Redesigning a minibinder against a cyanobacterial protein

The target, a pyridoxamine 5'-phosphate oxidase N-terminal domain-containing protein from Cyanobacteriota: MPSFDAALTAYQTLPQRVKSLMLSTVSADGNPHASYAPFTIDDTYQIYLLTSGLSAHTQHLLSTGRASVLIIEDESQTQQVFARQRLTYDCQVIPIPRHSEGWEIQIAQMEARFGPIIAMLRQLEDFQLFRLSPQAGRFVMGFGAAYAVDPNNLSQLQAGAITGEAS

The starting design, a 67-residue minibinder: NNLEGWFPKSYVERTVERRRRTTRRWVREYYAEDGYSDAELEAIAQDYLDTPLDYVFGNGVKVKPDN

Structure prediction before any mutation:
Amino acid sequence: MPSFDAALTAYQTLPQRVKSLMLSTVSADGNPHASYAPFTIDDTYQIYLLTSGLSAHTQHLLSTGRASVLIIEDESQTQQVFARQRLTYDCQVIPIPRHSEGWEIQIAQMEARFGPIIAMLRQLEDFQLFRLSPQAGRFVMGFGAAYAVDPNNLSQLQAGAITGEAS
Amino acid sequence: NNLEGWFPKSYVERTVERRRRTTRRWVREYYAEDGYSDAELEAIAQDYLDTPLDYVFGNGVKVKPDN
Repeated sequence: MPSFDAALTAYQTLPQRVKSLMLSTVSADGNPHASYAPFTIDDTYQIYLLTSGLSAHTQHLLSTGRASVLIIEDESQTQQVFARQRLTYDCQVIPIPRHSEGWEIQIAQMEARFGPIIAMLRQLEDFQLFRLSPQAGRFVMGFGAAYAVDPNNLSQLQAGAITGEAS
Repeated sequence: NNLEGWFPKSYVERTVERRRRTTRRWVREYYAEDGYSDAELEAIAQDYLDTPLDYVFGNGVKVKPDN
């Protein structure tokens, strides 16, 4: 059984071990949509996505202001697929205006992580930058080790495993 | 018929064309001091242009007829 300290360390490490997330959005009419995005995450656990203006998930982020993300360890690093380490956040979505201070800071962080493709993409007028702000989260470490994220400090898990909660 | 997230064909074509022009200009500026020939710069630009951006940074683009 992993200790709480081991679960907390794994939680804090997982977003650094992967470069992309699975994104769940809904259309304005409530139709679910699954997609994917490269991301960065800052030290306050805000998540940043740069997305194509021609993509449905960009329109969903704009129209609904909501998204769910799945950050999940690579399957090749998973011993048991049923215990695959994973993190879900329910997020509010805030567009970051082009040329704002927030834009410049977060595009620079993305370029540091992903290289010159970001320097090119930022020149394309239809690409949009979003901040996803986690409101609730759940971390699965393995069998019998699922934890709620502390909503008042996103760097922390709440003590005590949770049971029976749907993802 | 709900077409949220669908884009008129002409809008998509104009957006893609603007991306192509911007990408070629940017590659020449970004790599200006790296010693590449014109042919090499065009090859670099083509590698960026061959990236399927709407599938890499989205889940594809849905196109509807123009009005």

The site on the target includes a loop around L54, a largely hydrophobic stretch from P116 to F127 that also carries the acidic E125 and D126, and strand residues from H33 to P38. The binder's first helix runs from target L54 toward P116, placing its own R18 and R19 by the two acids. Its second helix reaches the hydrophobic stretch and the strand, while its loops supply F7 and V61 against target L54.

Every structure and binding outcome here is computed rather than measured. Each variant is compared with the working design, the best so far, and its substitutions are kept only if it improves on that design.

1. G60T with V61Y is predicted to bind about as well as the start. The tyrosine takes over the valine's packing against target L54, and the threonine only brushes target A56, so the added bulk finds no new partner.

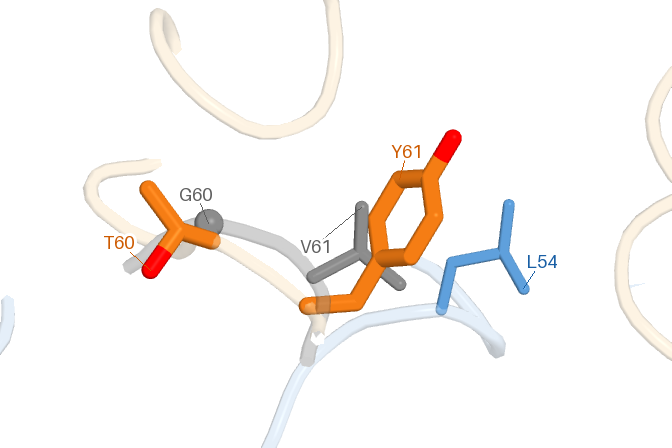
G60T and V61Y beside target L54, with old side chains in gray, new ones in orange and target residues in blue. These views use one predicted model apiece and draw its polar contacts as dashes; only those that persist from model to model count as bonds in the text.

2. N2T with R19E leaves predicted binding essentially unchanged. Position 2 loses its hydrogen bond to target D29. Position 19 gives up a hydrogen bond to target S52 and a salt bridge to D126, now facing that aspartate with a like charge. The contacts do not explain why this costs so little.

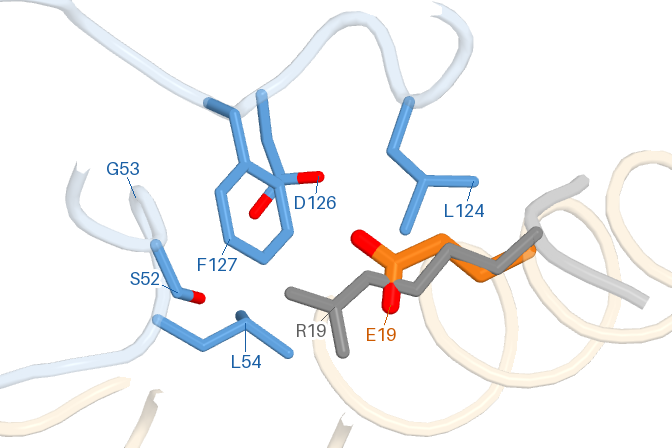
R19E among target S52, L54, L124 and D126.

3. F7H with T23I is predicted to bind better and becomes the working design. The histidine keeps the ring's packing on target L54 and Q59 and adds hydrogen bonds to the backbone of target G53 and L54. In the first helix, the isoleucine settles against target M120, which the smaller, more polar threonine only grazed. Either substitution could account for the gain.

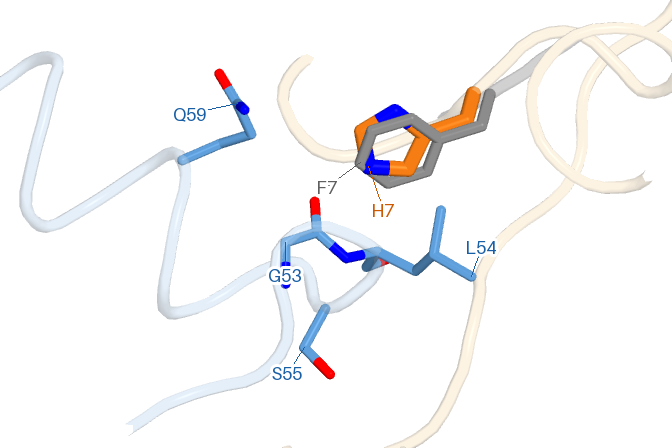
F7H beside target G53, L54, S55 and Q59.

4. Y11E with R19W is predicted to bind far better, and both are carried forward. Position 11 lets go of target L54. The tryptophan spreads over target L54, L124, D126 and F127, trading the salt bridge for a hydrogen bond to D126. A broad ring with one donor plausibly suits this greasy patch edged by an acid, though its effect is not isolated. By now the second helix also sits differently, engaging through binder P52, Y55 and V56.

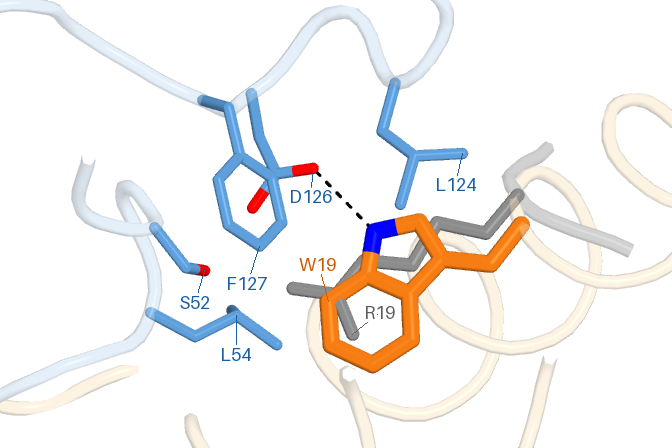
R19W among target L54, L124, D126 and F127.

5. H7E with F57Y is predicted to bind far worse. The glutamate keeps neither the histidine's backbone hydrogen bonds nor its packing on target L54. Binder F57 is already marginal in the working design and the tyrosine makes no lasting contact, so losing the ring at position 7 seems the likelier cause.

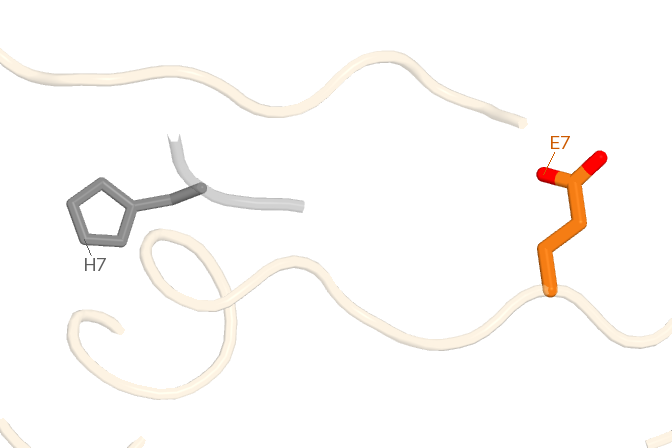
H7E, with the old binder laid onto the new pose.

6. With H7F and I23F, predicted binding is far worse. F7 still lies against target L54 but cannot hydrogen-bond through its side chain. F23 meets target M120 and L124 as the isoleucine did, yet other binder residues lose contacts with target P116, I117 and M120. The larger side chain at 23 may be wedging the surfaces apart.

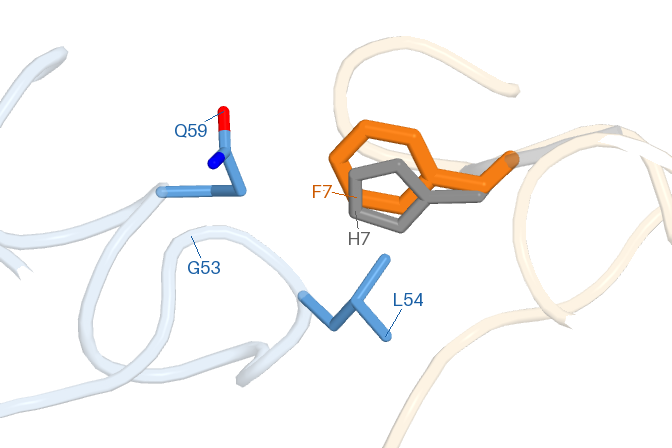
H7F beside target G53, L54 and Q59.

7. E4H with K62F, both in loops, makes little difference to predicted binding. Position 4 still only skims target A28. The phenylalanine rests on target A56, which the lysine scarcely reached, but an alanine offers little surface to bury.

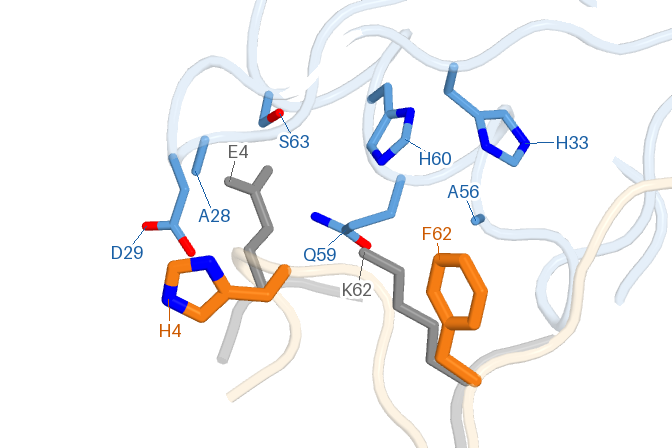
E4H and K62F near target A28, A56, Q59 and H60.

8. Y48Q with Y55R, both in the second helix, is predicted to bind far worse. The glutamine largely withdraws from target I117 and M120. The arginine preserves the hydrogen bond to the target L50 backbone and the contact with P38, but loses target Y36, A37 and F127. Since that bond survives, lost aromatic packing is a reasonable explanation.

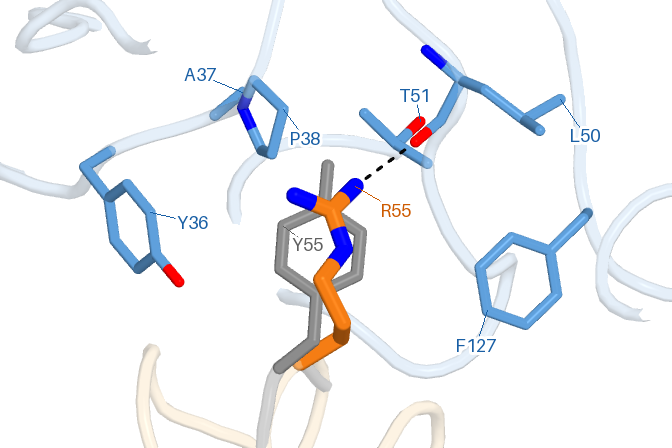
Y55R among target Y36, A37, P38, L50 and F127.

9. The variant carrying V12F and V61L is predicted to bind far worse. Both valines lie against target L54. The phenylalanine stays on it, but the leucine drifts off, and binder H7 loses its packing and both hydrogen bonds there. The space around target L54 appears too tight for this much extra bulk.

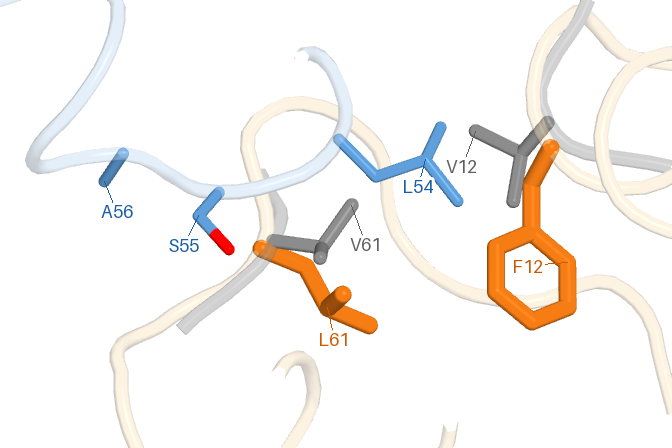
V12F and V61L around target L54, S55 and A56.

10. W26M with Y48L is predicted to bind worse. The methionine holds target M120 and Q123 but loses A119, while the leucine leaves target I117 and hardly reaches M120. Binder Y30 also comes away from target P116. The two smaller side chains probably cover this target helix less fully than the rings do.

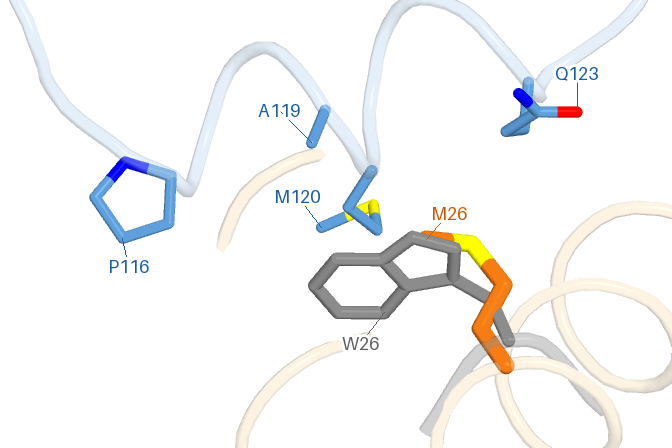
W26M beside target P116, A119, M120 and Q123.

11. W19H with Y55V gives far worse predicted binding. The histidine keeps the hydrogen bond to target D126 and touches L124, but no longer spans to target L54 and F127. The valine forfeits the tyrosine's packing and its bond to the target L50 backbone. Both losses may contribute.

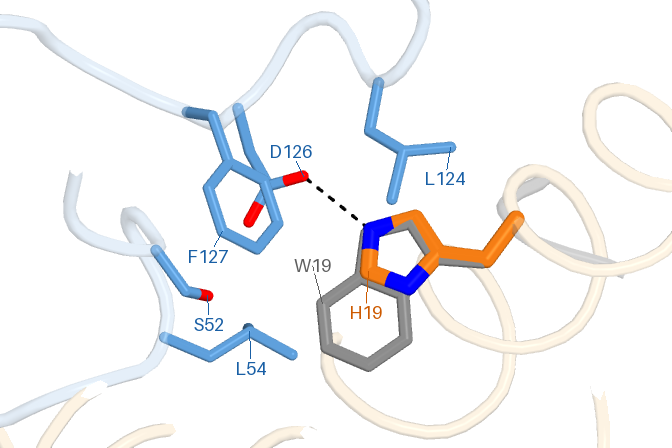
W19H among target L54, L124, D126 and F127.

12. E4K with W19S is predicted to bind far worse. Position 4 is peripheral before and after, whereas the serine retains only target L124 of the tryptophan's partners and loses the hydrogen bond. This strengthens the inference that the large ring at 19 anchors the interface.

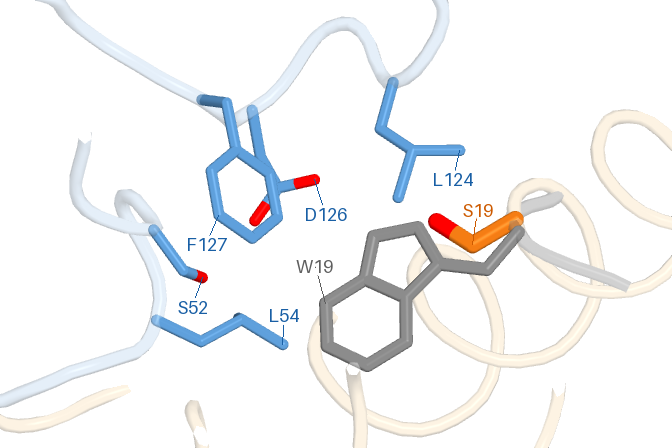
W19S among target L54, L124, D126 and F127.

13. I23K with G60N is predicted to bind far worse. The binder cannot be placed reliably, so there are no new contacts to read. In the working design, I23 lies on target M120 and L124, and G60 makes a backbone hydrogen bond with target A56. A charge on that hydrophobic surface, or the loss of glycine's backbone freedom, could be responsible.

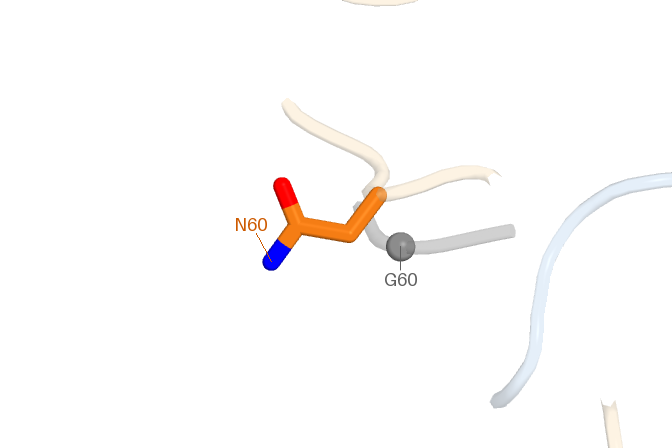
The G60N substitution in the binder.

14. With T22F and N59L, the binder is predicted to bind far worse. The phenylalanine meets the same target residues as the threonine, Q123 and L124. The leucine stays on target S35 and Y36, but the hydrogen bonds to target H33 and the Y36 backbone disappear, along with packing on H57. That suggests the strand favors a polar amide, although crowding at 22 cannot be excluded.

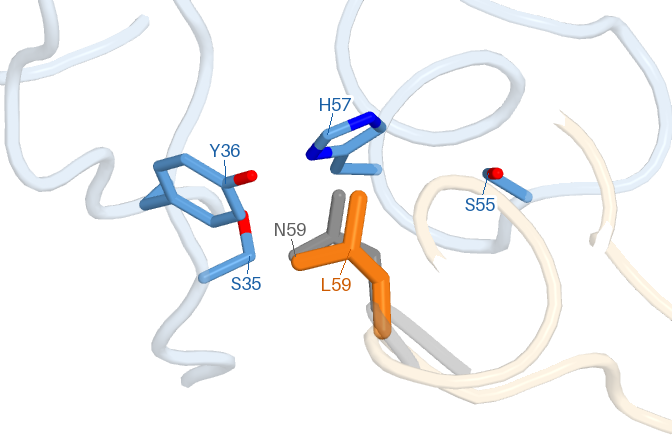
N59L beside target S35, Y36, S55 and H57.

15. E4D with G5Y is predicted to bind much as the working design does. The aspartate gains contact with target S27 and a hydrogen bond to the A28 backbone, while position 5 still only grazes target Q59. Contacts at this rim seem to count for little.

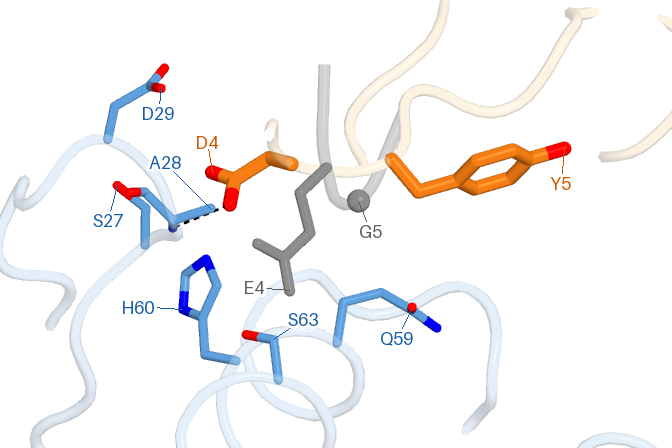
E4D and G5Y near target S27, A28 and Q59.

16. L49Y with P52V is predicted to bind better, and both join the working design. Position 49 has no stable target contact either way. The valine keeps the proline's packing on target M120, L124 and F127 but drops L121, and the backbone of binder V56 gains a hydrogen bond to target S55. The contacts alone do not clearly explain the gain; removing a proline may let the second helix sit more comfortably.

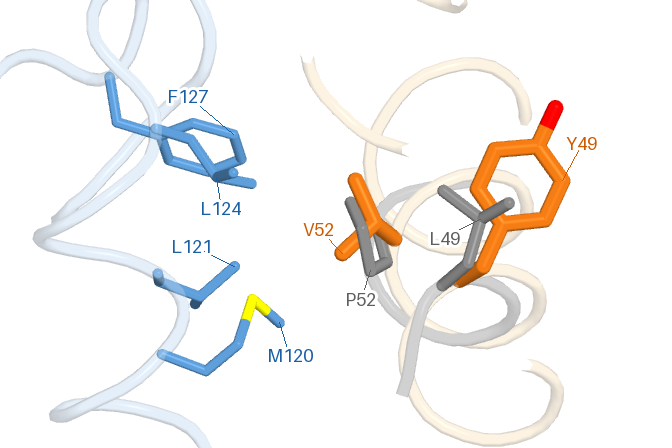
L49Y and P52V with target M120, L121, L124 and F127.

17. N2S with H7F leaves predicted binding about level. The serine loses the hydrogen bond to target D29, and the phenylalanine exchanges the histidine's hydrogen bonds for packing across target G53, L54 and Q59. Either ring apparently serves here, which points toward position 23 as the larger influence in variants 3 and 6, though the backgrounds differ.

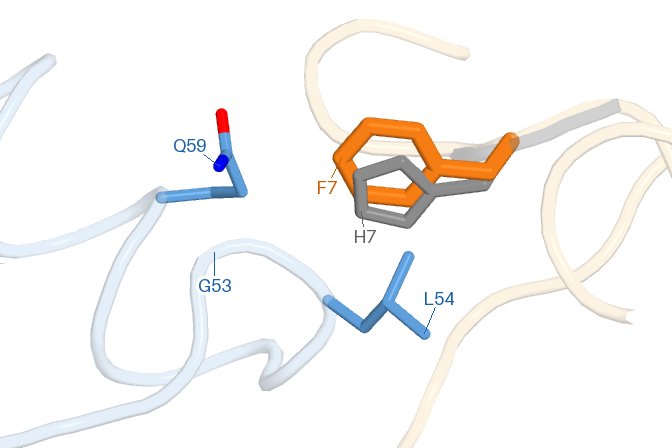
H7F next to target G53, L54 and Q59.

18. R18K with Y48R is predicted to bind about equally well. The lysine forms a salt bridge with target E125, and the arginine loses target I117 but still lies along M120. Position 48 may therefore need reach more than aromaticity, unless the new salt bridge is masking a loss.

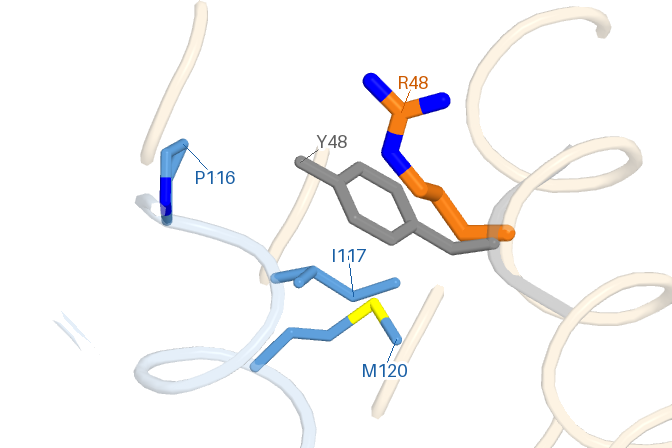
Y48R beside target P116, I117 and M120.

19. V12A with W26L is predicted to bind far worse. The leucine keeps target M120 and Q123 but loses P116 and A119. The alanine still touches target L54, yet binder H7 loses its hold on that loop, as it did in variant 9. Valine at 12 may help seat H7, though the smaller side chain at 26 could matter as much.

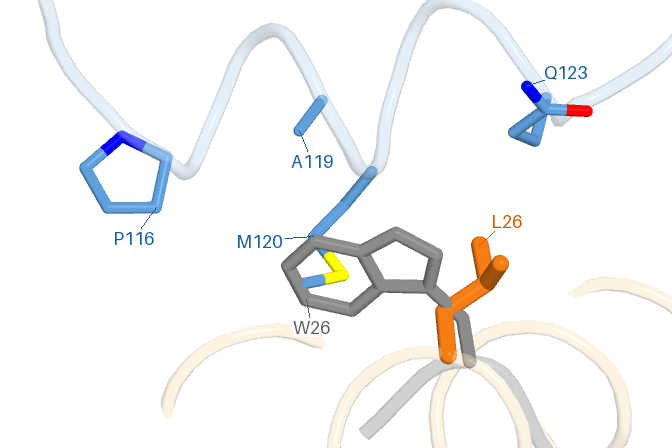
W26L beside target P116, A119, M120 and Q123.

The best design overall is variant 16, which carries F7H, Y11E, R19W, T23I, L49Y and P52V. It is predicted to bind far better than the start, and its interface is modelled with confidence.

Its sequence: NNLEGWHPKSEVERTVERWRRTIRRWVREYYAEDGYSDAELEAIAQDYYDTVLDYVFGNGVKVKPDN

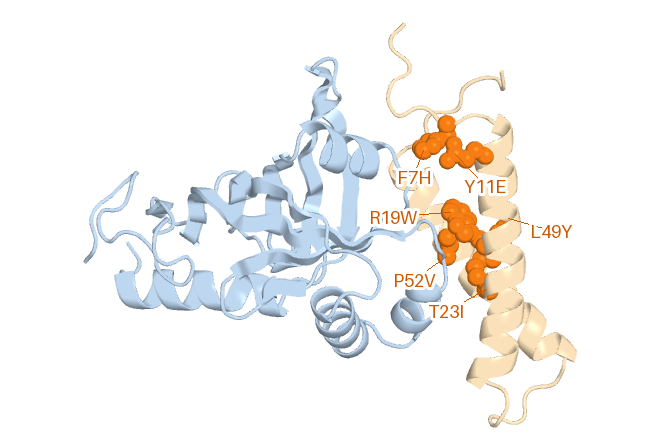
The whole final complex, with the target in pale blue, the binder in pale orange and side chains that differ from the start as orange spheres.

The predictions favor a binder that covers the target's hydrophobic surface from L54 across F127 and L124 to M120, with hydrogen bonds around the edges. Because substitutions came in pairs, the preferences at single positions are inferences. In the first helix, they point to tryptophan at 19 to span target L54 and L124 while bonding to D126, a medium-sized aliphatic residue such as isoleucine at 23, and tryptophan at 26. Around target L54, they favor histidine or phenylalanine at binder position 7 and a compact valine at 12. In the second helix, they favor a side chain at 48 long enough to reach target M120, valine at 52 paired with tyrosine at 49, and tyrosine at 55 and asparagine at 59 to bond to the target backbone.

The predictions argue against shrinking the binder's rings at 19, 26 or 55, changing the size of residue 12, placing an acid at 7, or putting a charge or a bulky ring at 23. Changes at binder positions 2, 4, 5 and 62 appear to offer little, so the expected gains lie in closely fitted packing at the center of the site.